# Fitting a nanobody to an AlpA family phage regulatory protein

How does a binder grip a surface made mostly of hydrocarbon? The site on this target, an AlpA family phage regulatory protein from Janthinobacterium sp. FT68W, is largely helical and rich in leucine and alanine, with a few acidic side chains and some loop backbone. Burying nonpolar surface is favorable, but the shapes must fit, and polar groups taken out of water need new partners.

Target sequence: MHDTKDHSVLRLPASAKKMGRANSTYWQDVKNGTVPPAIRLGKRSVGWLLAELDAILAARALASRTNTPLDIKLFVSILAGPRLSLKKCNETTEGVENV

Starting nanobody: EVQLQASGGGLVQAGGSLRLSCAASGRTSGLAIRAWFRQAPGKEREFVTAINTLRGSSSYTDSVKGRFTISRDNAKNTVYLEMNSLKPEDTAVYYCATATPADLGRILNQGGGVYWGQGTQVTVSS

Backbone model:
């Protein structure tokens, strides 16, 4: 159990375990946009914000309990998505270093 | 108690531009998500765009991508929607909504725990 304003960063094994996923499946979820993109912690290390993973779990739990659909990709893109298209295709030389 | 004030609507010719504002006041702590929906006559209310005001990340419905831009001014607790290259099919009442990040799923499903403002009319003439 964490504080209300927990800014912790989780590494891959902890993040996958928190989401109830194997490591490889968790990476597939990241690729598919159903889990937020990793943030860079250093030159070769990445992690995920605990608060963002908690928000996803809360949204999934709500949808499951109420038997309602959830557009998880839309949810993740609003919650923690990269800024529109500037990162991938058109301006890849700019923001890549800081993600 | 939270109040949202949507403004900036009006009548504009096709191809024109408008800027909508959504100002929040009252107990706004933790309400980082701000969204725009619209409702055309005879249609259900539909998602247009939303922004996470803490992170700046945003998403758009496909029909407005490249034409609409959402932005924030956190000092004024206000979110803007710049609407360019307006088309007659953009005619609708535009509504602003807010929620916590944990309740973002409720915004997208238009469920409980979401605070809605009054709408502002946008009319695009051909």
């Amino acid at each position: 159990m964490h504080d209300t304003k927990d800014h912790s960063v989780l590494r891959l094994p902890a993040s996958a375990k928190k989401m109830g996923r194997a490591n490889s499946t968790y990476w597939q979820d990241v690729k598919n946009g159903t889990v937020p993109p990793a943030i860079r912690l250093g030159k070769r290390s990445v992690g995920w914000l605990l608060a963002e993973l908690d928000a996803i779990l809360a949204a999934r739990a709500l949808a499951s309990r109420t038997n309602t659909p959830l557009d998880i990709k839309l949810f993740v893109s609003i919650l923690a998505g990269p800024r529109l298209s500037l990162k991938k295709c058109n301006e890849t030389t700019e923001g890549v270093e800081n993600v | 108690e939270v109040q949202l004030q949507a403004s900036g609507g009006g009548l504009v010719q096709a191809g024109g531009s408008l800027r909508l504002s959504c100002a929040a006041s009252g107990r706004t702590s933790g309400l980082a998500i701000r969204a725009w929906f619209r409702q055309a006559p005879g249609k259900e209310r539909e998602f247009v765009t939303a922004i996470n005001t803490l992170r700046g990340s945003s998403s758009y419905t496909d029909s407005v991508k490249g034409r609409f831009t959402i932005s924030r001014d956190n000092a004024k607790n206000t979110v803007y929607l710049e609407m360019n290259s307006l088309k007659p099919e953009d005619t609708a009442v535009y509504y602003c909504a807010t929620a916590t990040p944990a309740d973002l799923g409720r915004i997208l499903n238009q469920g409980g725990g979401v605070y809605w403002g009054q709408g502002t009319q946008v009319t695009v003439s051909s």

All structures and outcomes here are computed predictions, not measurements. Residues are numbered sequentially along each chain, not by an antibody scheme. Each design is made from, and compared with, the best so far, called the reference.

## 1. Leu104 to Ile and Leu108 to Thr

With Leu104 changed to Ile and Leu108 to Thr, the nanobody is predicted to bind more weakly. In the reference, both CDR3 leucines rest against the target's Phe75 and Ile78, with Leu104 also reaching Leu79 and Leu108 reaching Leu74. The variant has no reliable pose. Both replacements branch close to the backbone and may fit this patch poorly, but their effects cannot be separated.

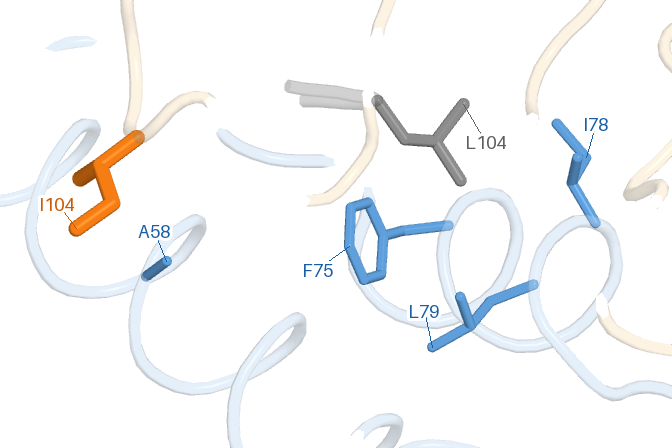
Leu104 to Ile, laid onto the reference pose near target Phe75, Ile78 and Leu79, with the old side chain gray, the new one orange and target residues blue. Only one of the repeated predictions is pictured each time, with dashes for its possible hydrogen bonds; the description keeps to bonds found in a majority of the models.

## 2. Leu104 to Tyr

Changing Leu104 to Tyr reduces predicted binding. No dependable placement emerges to replace the leucine's contacts with target Phe75, Ile78 and Leu79. A rigid ring with a polar tip is probably a poor match for the space the leucine fills.

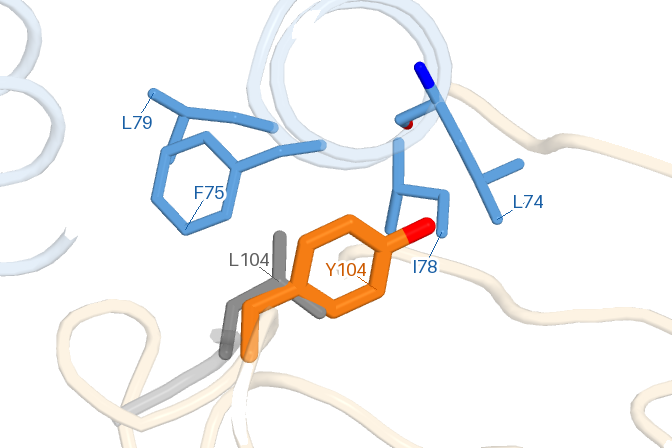
Leu104 to Tyr, laid onto the reference pose beside target Leu74, Phe75, Ile78 and Leu79.

## 3. Arg55 to Glu

When Arg55 in CDR2 becomes Glu, predicted affinity decreases. The arginine lies against the target's Ala80 and hydrogen-bonds to its backbone, whereas the variant's pose is uncertain. Glutamate cannot donate a hydrogen bond through its charged side chain, and it may be repelled by the target's nearby Glu52.

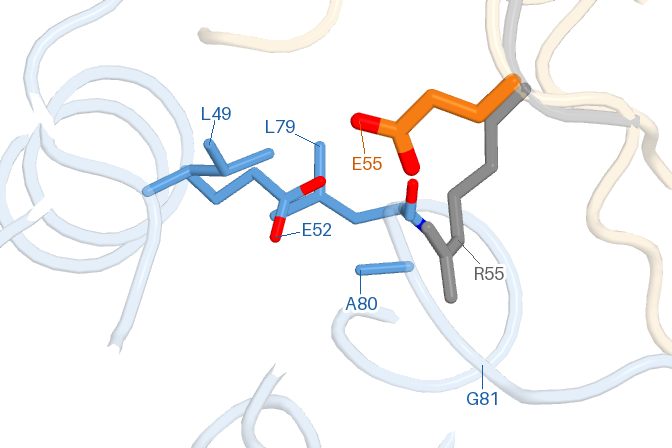
Arg55 to Glu, laid onto the reference pose near target Glu52, Leu79 and Ala80.

## 4. Leu104 to Phe and Arg106 to Asp

The design combining Leu104 to Phe with Arg106 to Asp comes out behind in the prediction, without a settled pose. It alters both the leucine on the target's Phe75 patch and the CDR3 arginine that leans on target Leu62. The ring may be too bulky, or aspartate too short and polar to cover Leu62; either could be responsible.

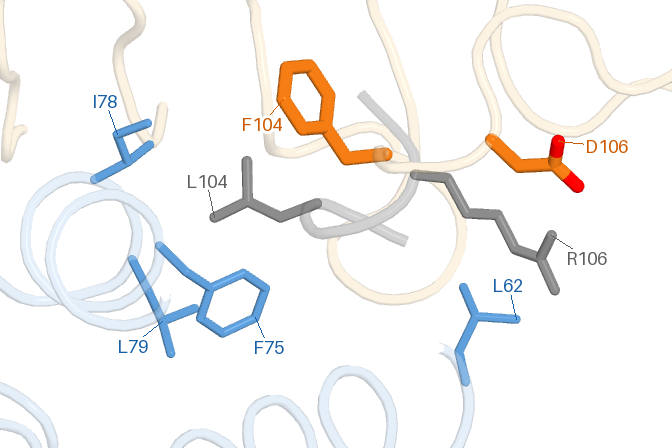
Leu104 to Phe and Arg106 to Asp, laid onto the reference pose with target Leu62, Phe75, Ile78 and Leu79.

## 5. Leu108 to Gly

Replacing Leu108 with Gly gives a design predicted to bind more weakly. The side chain that covered target Leu74, Phe75 and Ile78 is gone, and the nanobody can no longer be placed with confidence. Lost nonpolar burial is the likely cause, perhaps along with a floppier loop.

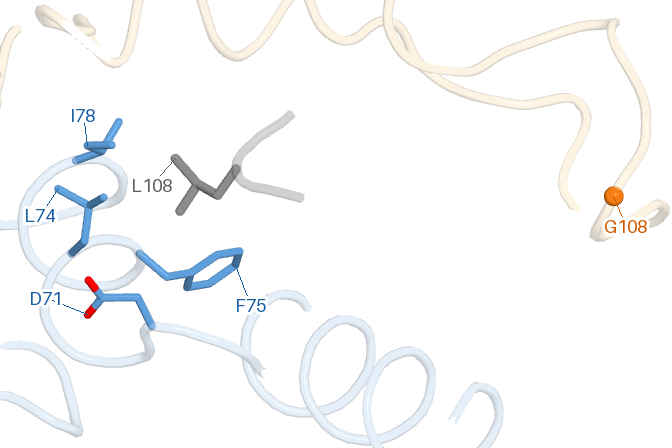
Leu108 to Gly, laid onto the reference pose near target Leu74, Phe75 and Ile78.

## 6. Ser57 to Tyr

With Ser57 in CDR2 changed to Tyr, predicted binding is essentially unchanged. Serine hydrogen-bonds to the backbone of target Ile78 and touches Gly81. Tyrosine gives up that bond but spreads across Ala80, Gly81 and Pro82. The added surface appears to offset the lost bond, and the reference keeps its serine.

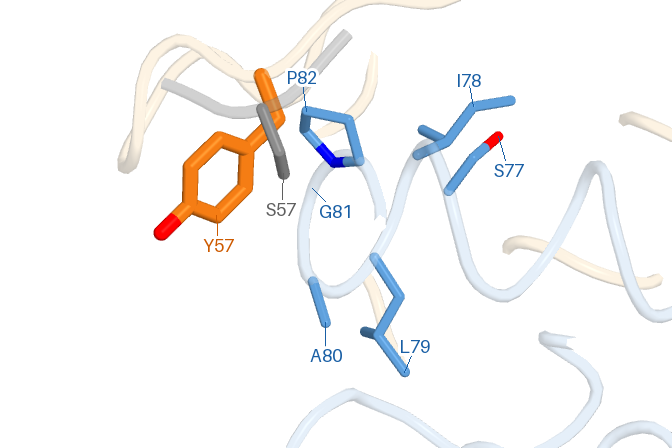
Ser57 to Tyr beside the target segment from Ser77 to Pro82.

## 7. Leu108 to Gln

Predicted affinity decreases when Leu108 becomes Gln. Glutamine is close to leucine in size, yet the model finds no convincing pose for it. The side chains of target Leu74, Phe75 and Ile78 offer an amide no hydrogen-bond partners, which suggests that filling the space is not enough.

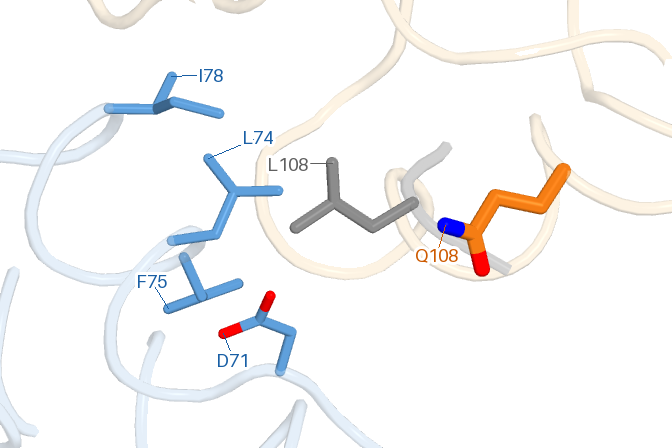
Leu108 to Gln, laid onto the reference pose near target Leu74, Phe75 and Ile78.

## 8. Leu104 to Met and Arg106 to Val

Pairing Leu104 to Met with Arg106 to Val reduces predicted binding and leaves the pose unresolved. Both new residues are hydrophobic, but flexible methionine may not reproduce leucine's fit against target Phe75, Ile78 and Leu79, and valine may fall short of Leu62. Neither substitution can be blamed individually.

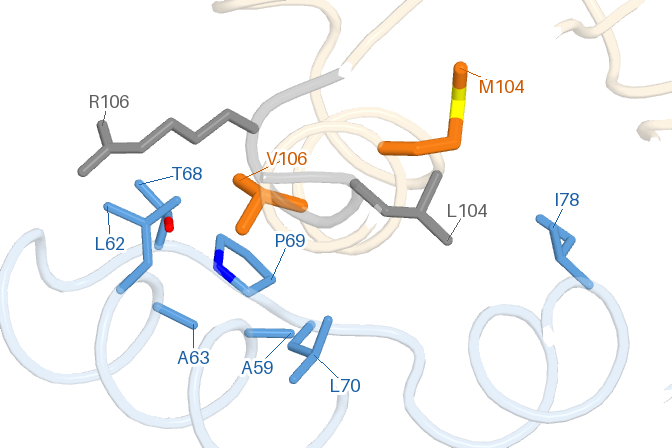
Leu104 to Met and Arg106 to Val, with target residues including Leu62, Leu70 and Ile78.

## 9. Gly105 to Asn

Changing Gly105 in CDR3 to Asn leaves predicted affinity about the same. Glycine only grazes target Leu70 and Phe75, while asparagine makes fuller contact with both. There seems to be room for a side chain, though the cost of burying an amide may cancel the gain. The substitution is not kept.

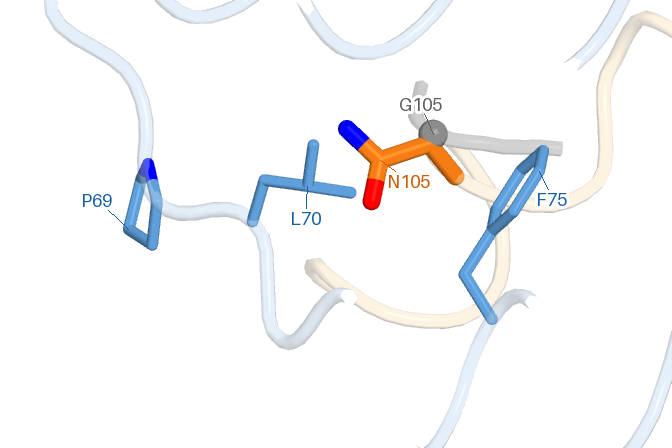
Gly105 to Asn near target Pro69, Leu70 and Phe75.

## 10. Leu108 to Lys

With Leu108 changed to Lys, the design falls behind in the prediction and has no trustworthy pose. Lysine has a hydrocarbon stem, but it brings a charge to the nonpolar surface of target Leu74, Phe75 and Ile78. Together with the glycine and glutamine results, this points to a need for both bulk and hydrophobicity.

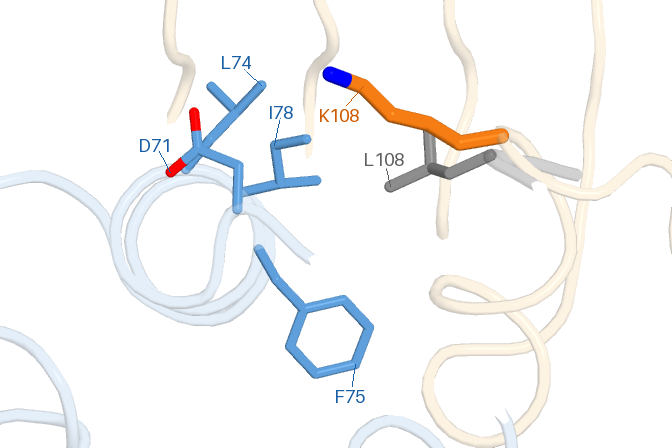
Leu108 to Lys near target Asp71, Leu74, Phe75 and Ile78.

## 11. Pro101 to Leu and Ala102 to Leu

Changing both Pro101 and Ala102 in CDR3 to Leu improves predicted binding. Ala102 only brushed target Ala55 and Ala58, whereas Leu102 sits against Asp54, presumably along the nonpolar part of that residue. Leu101, like the proline, makes only glancing contact with Ala55 and Leu79.

The pose also shifts. The binder's Ser57 loses contact with target Gly81, Ser59 loses its hydrogen bond to Ser77, and Leu108 leaves Leu74. The gain could come from new packing, a reshaped loop or both. This design becomes the reference, carrying both leucines forward.

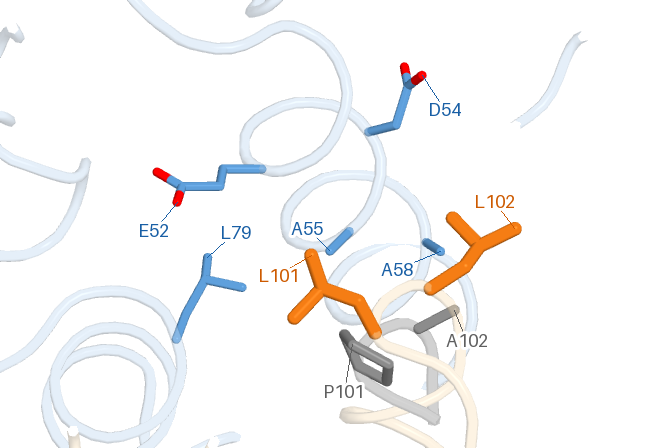
Pro101 to Leu and Ala102 to Leu near target Asp54, Ala55, Ala58 and Leu79.

## 12. Arg55 to Leu

Substituting Leu for Arg55 gives a design predicted to bind far more weakly. In the current reference, the arginine forms a salt bridge with target Glu52 while still touching Ala80. Leucine cannot pair with the charge, and no credible pose remains. Since glutamate also reduced predicted binding, this position appears to need a long, positively charged hydrogen-bond donor.

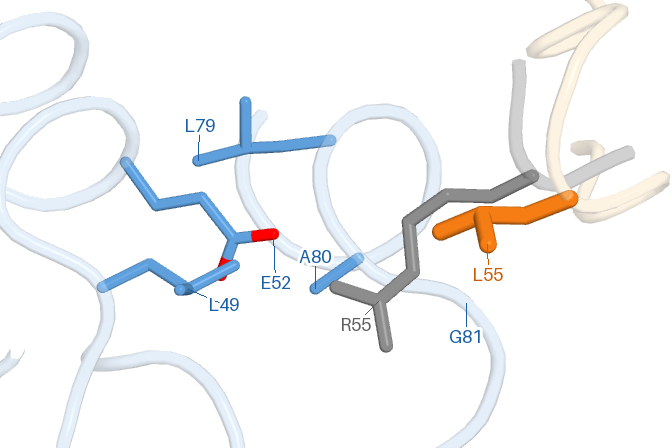
Arg55 to Leu near target Leu49, Glu52 and Ala80.

## 13. Gly111 to Leu

When Gly111 in CDR3 becomes Leu, predicted affinity increases. Glycine has no consistent contact with the target, while leucine reaches its Leu62. This nonpolar contact seems to outweigh the loss of binder Ser59's contact with target Ile78 and of Asn109's hydrogen bond to target Thr68. Leu111 joins the reference.

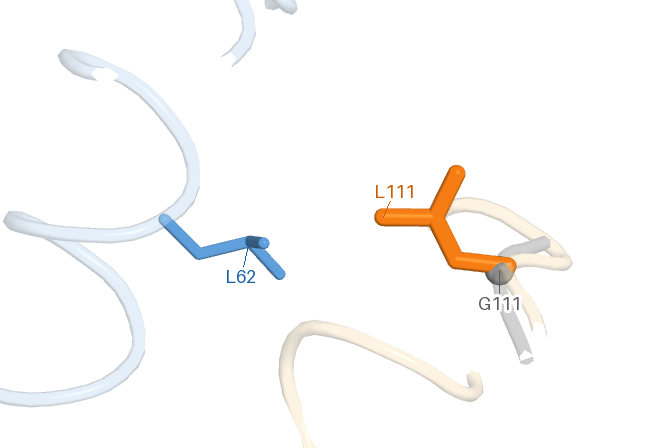
Gly111 to Leu beside target Leu62.

## 14. Leu102 to Ala

Returning Leu102 to Ala reduces predicted binding. Contact with target Asp54 gives way to a light touch on Ala55 and Ala58, although the binder's Ser59 regains contact with Ile78. Because Leu101 stays in place, this design shows that Leu102 contributes in its own right, probably by reaching further along the helix. The reference keeps Leu102.

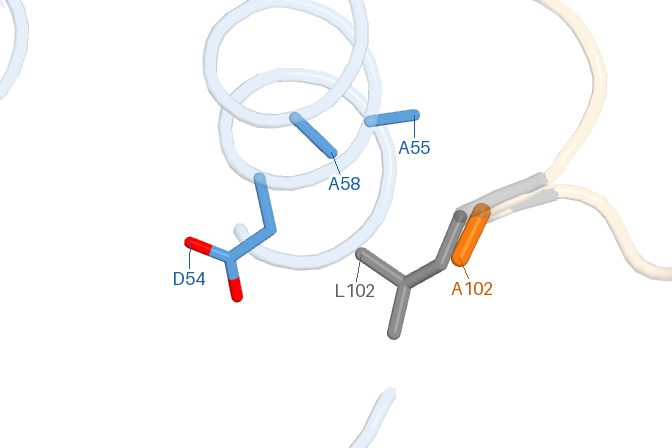
Leu102 to Ala near target Asp54, Ala55 and Ala58.

## 15. Gly105 to Phe

With Gly105 changed to Phe, the nanobody is predicted to bind more tightly. In this reference, glycine merely skims target Ala59, Leu62 and Phe75. The ring settles among Ala59, Leu62, Ala63, Thr68 and Leu70, a mostly nonpolar corner between helix and loop. It probably buries more surface than asparagine did, with no polar penalty, though asparagine was tried in an earlier background.

Elsewhere, the binder's Ser59 moves from target Ser77 to Ile78, Asn109 loses its hydrogen bond to the Pro69 backbone, and Leu111 loses contact with Leu62. Phe105 is carried into the reference.

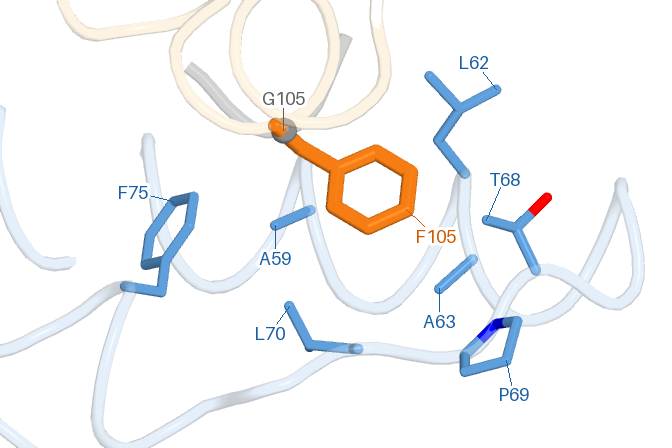
Gly105 to Phe among target Ala59, Leu62, Ala63, Thr68 and Leu70.

## 16. Asn109 to His

Changing Asn109 in CDR3 to His makes no clear difference to predicted binding. Asparagine now only brushes target Thr68 and Pro69. Histidine lies against Thr68, and the binder's Leu111 recovers its contact with Leu62. These contacts do not explain the flat result, and the reference keeps Asn109.

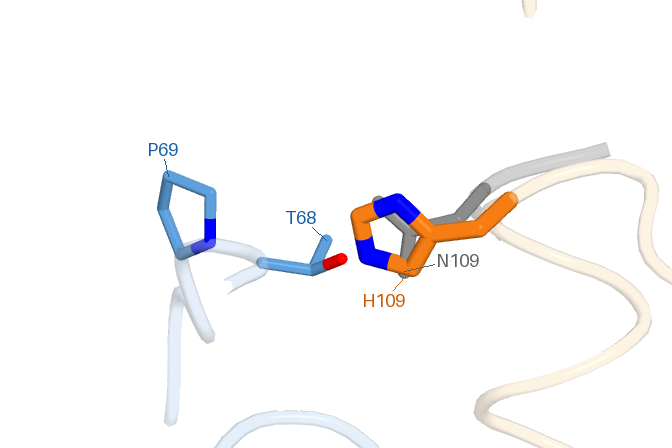
Asn109 to His beside target Thr68 and Pro69.

## The overall best design

Design 15 is the best overall, carrying Pro101 to Leu, Ala102 to Leu, Gly105 to Phe and Gly111 to Leu. It is predicted to bind far more tightly than the starting nanobody, and its interface is modelled with confidence.

Final sequence: EVQLQASGGGLVQAGGSLRLSCAASGRTSGLAIRAWFRQAPGKEREFVTAINTLRGSSSYTDSVKGRFTISRDNAKNTVYLEMNSLKPEDTAVYYCATATLLDLFRILNQLGGVYWGQGTQVTVSS

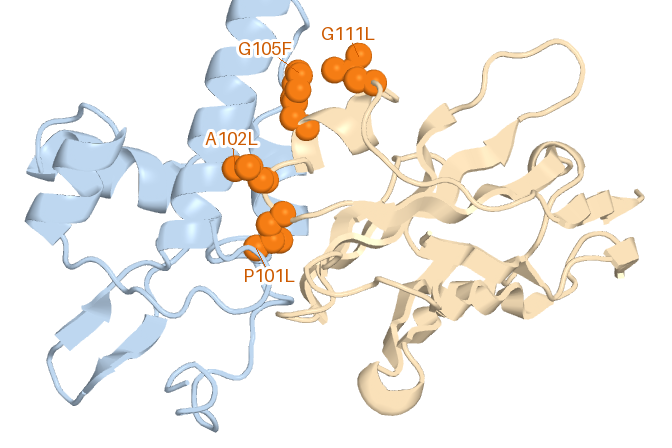
The final complex, with the target pale blue, the nanobody pale orange and the side chains that differ from the start as orange spheres.

## What this target wants from a binder

The predictions favor a hydrophobic core in which binder Leu104 and Leu108 cover target Phe75 and Ile78, with Leu104 also on Leu79. Framework Phe47 borders this core at target Leu74, and binder Arg106, never varied alone, rests on Leu62.

In CDR2, they favor arginine at position 55, paired with target Glu52. The binder's Asn52 and Ser57 hydrogen-bond to the target backbone from Ile78 to Ala80, although position 57 also tolerates tyrosine.

The predicted gains come from enlarging small CDR3 residues with nonpolar side chains: Leu102 against target Asp54 and Ala58, Phe105 in the corner around Leu62 and Leu70, and Leu111. The value of Leu111 after Phe105 arrives is untested, as is that of Leu101 alone.

The predictions argue against removing the positive charge at 55, shrinking 102, or putting a tiny, polar or charged residue at 108. They also favor leaving Leu104 alone, since every design that replaced it came out behind, even when the replacement was hydrophobic.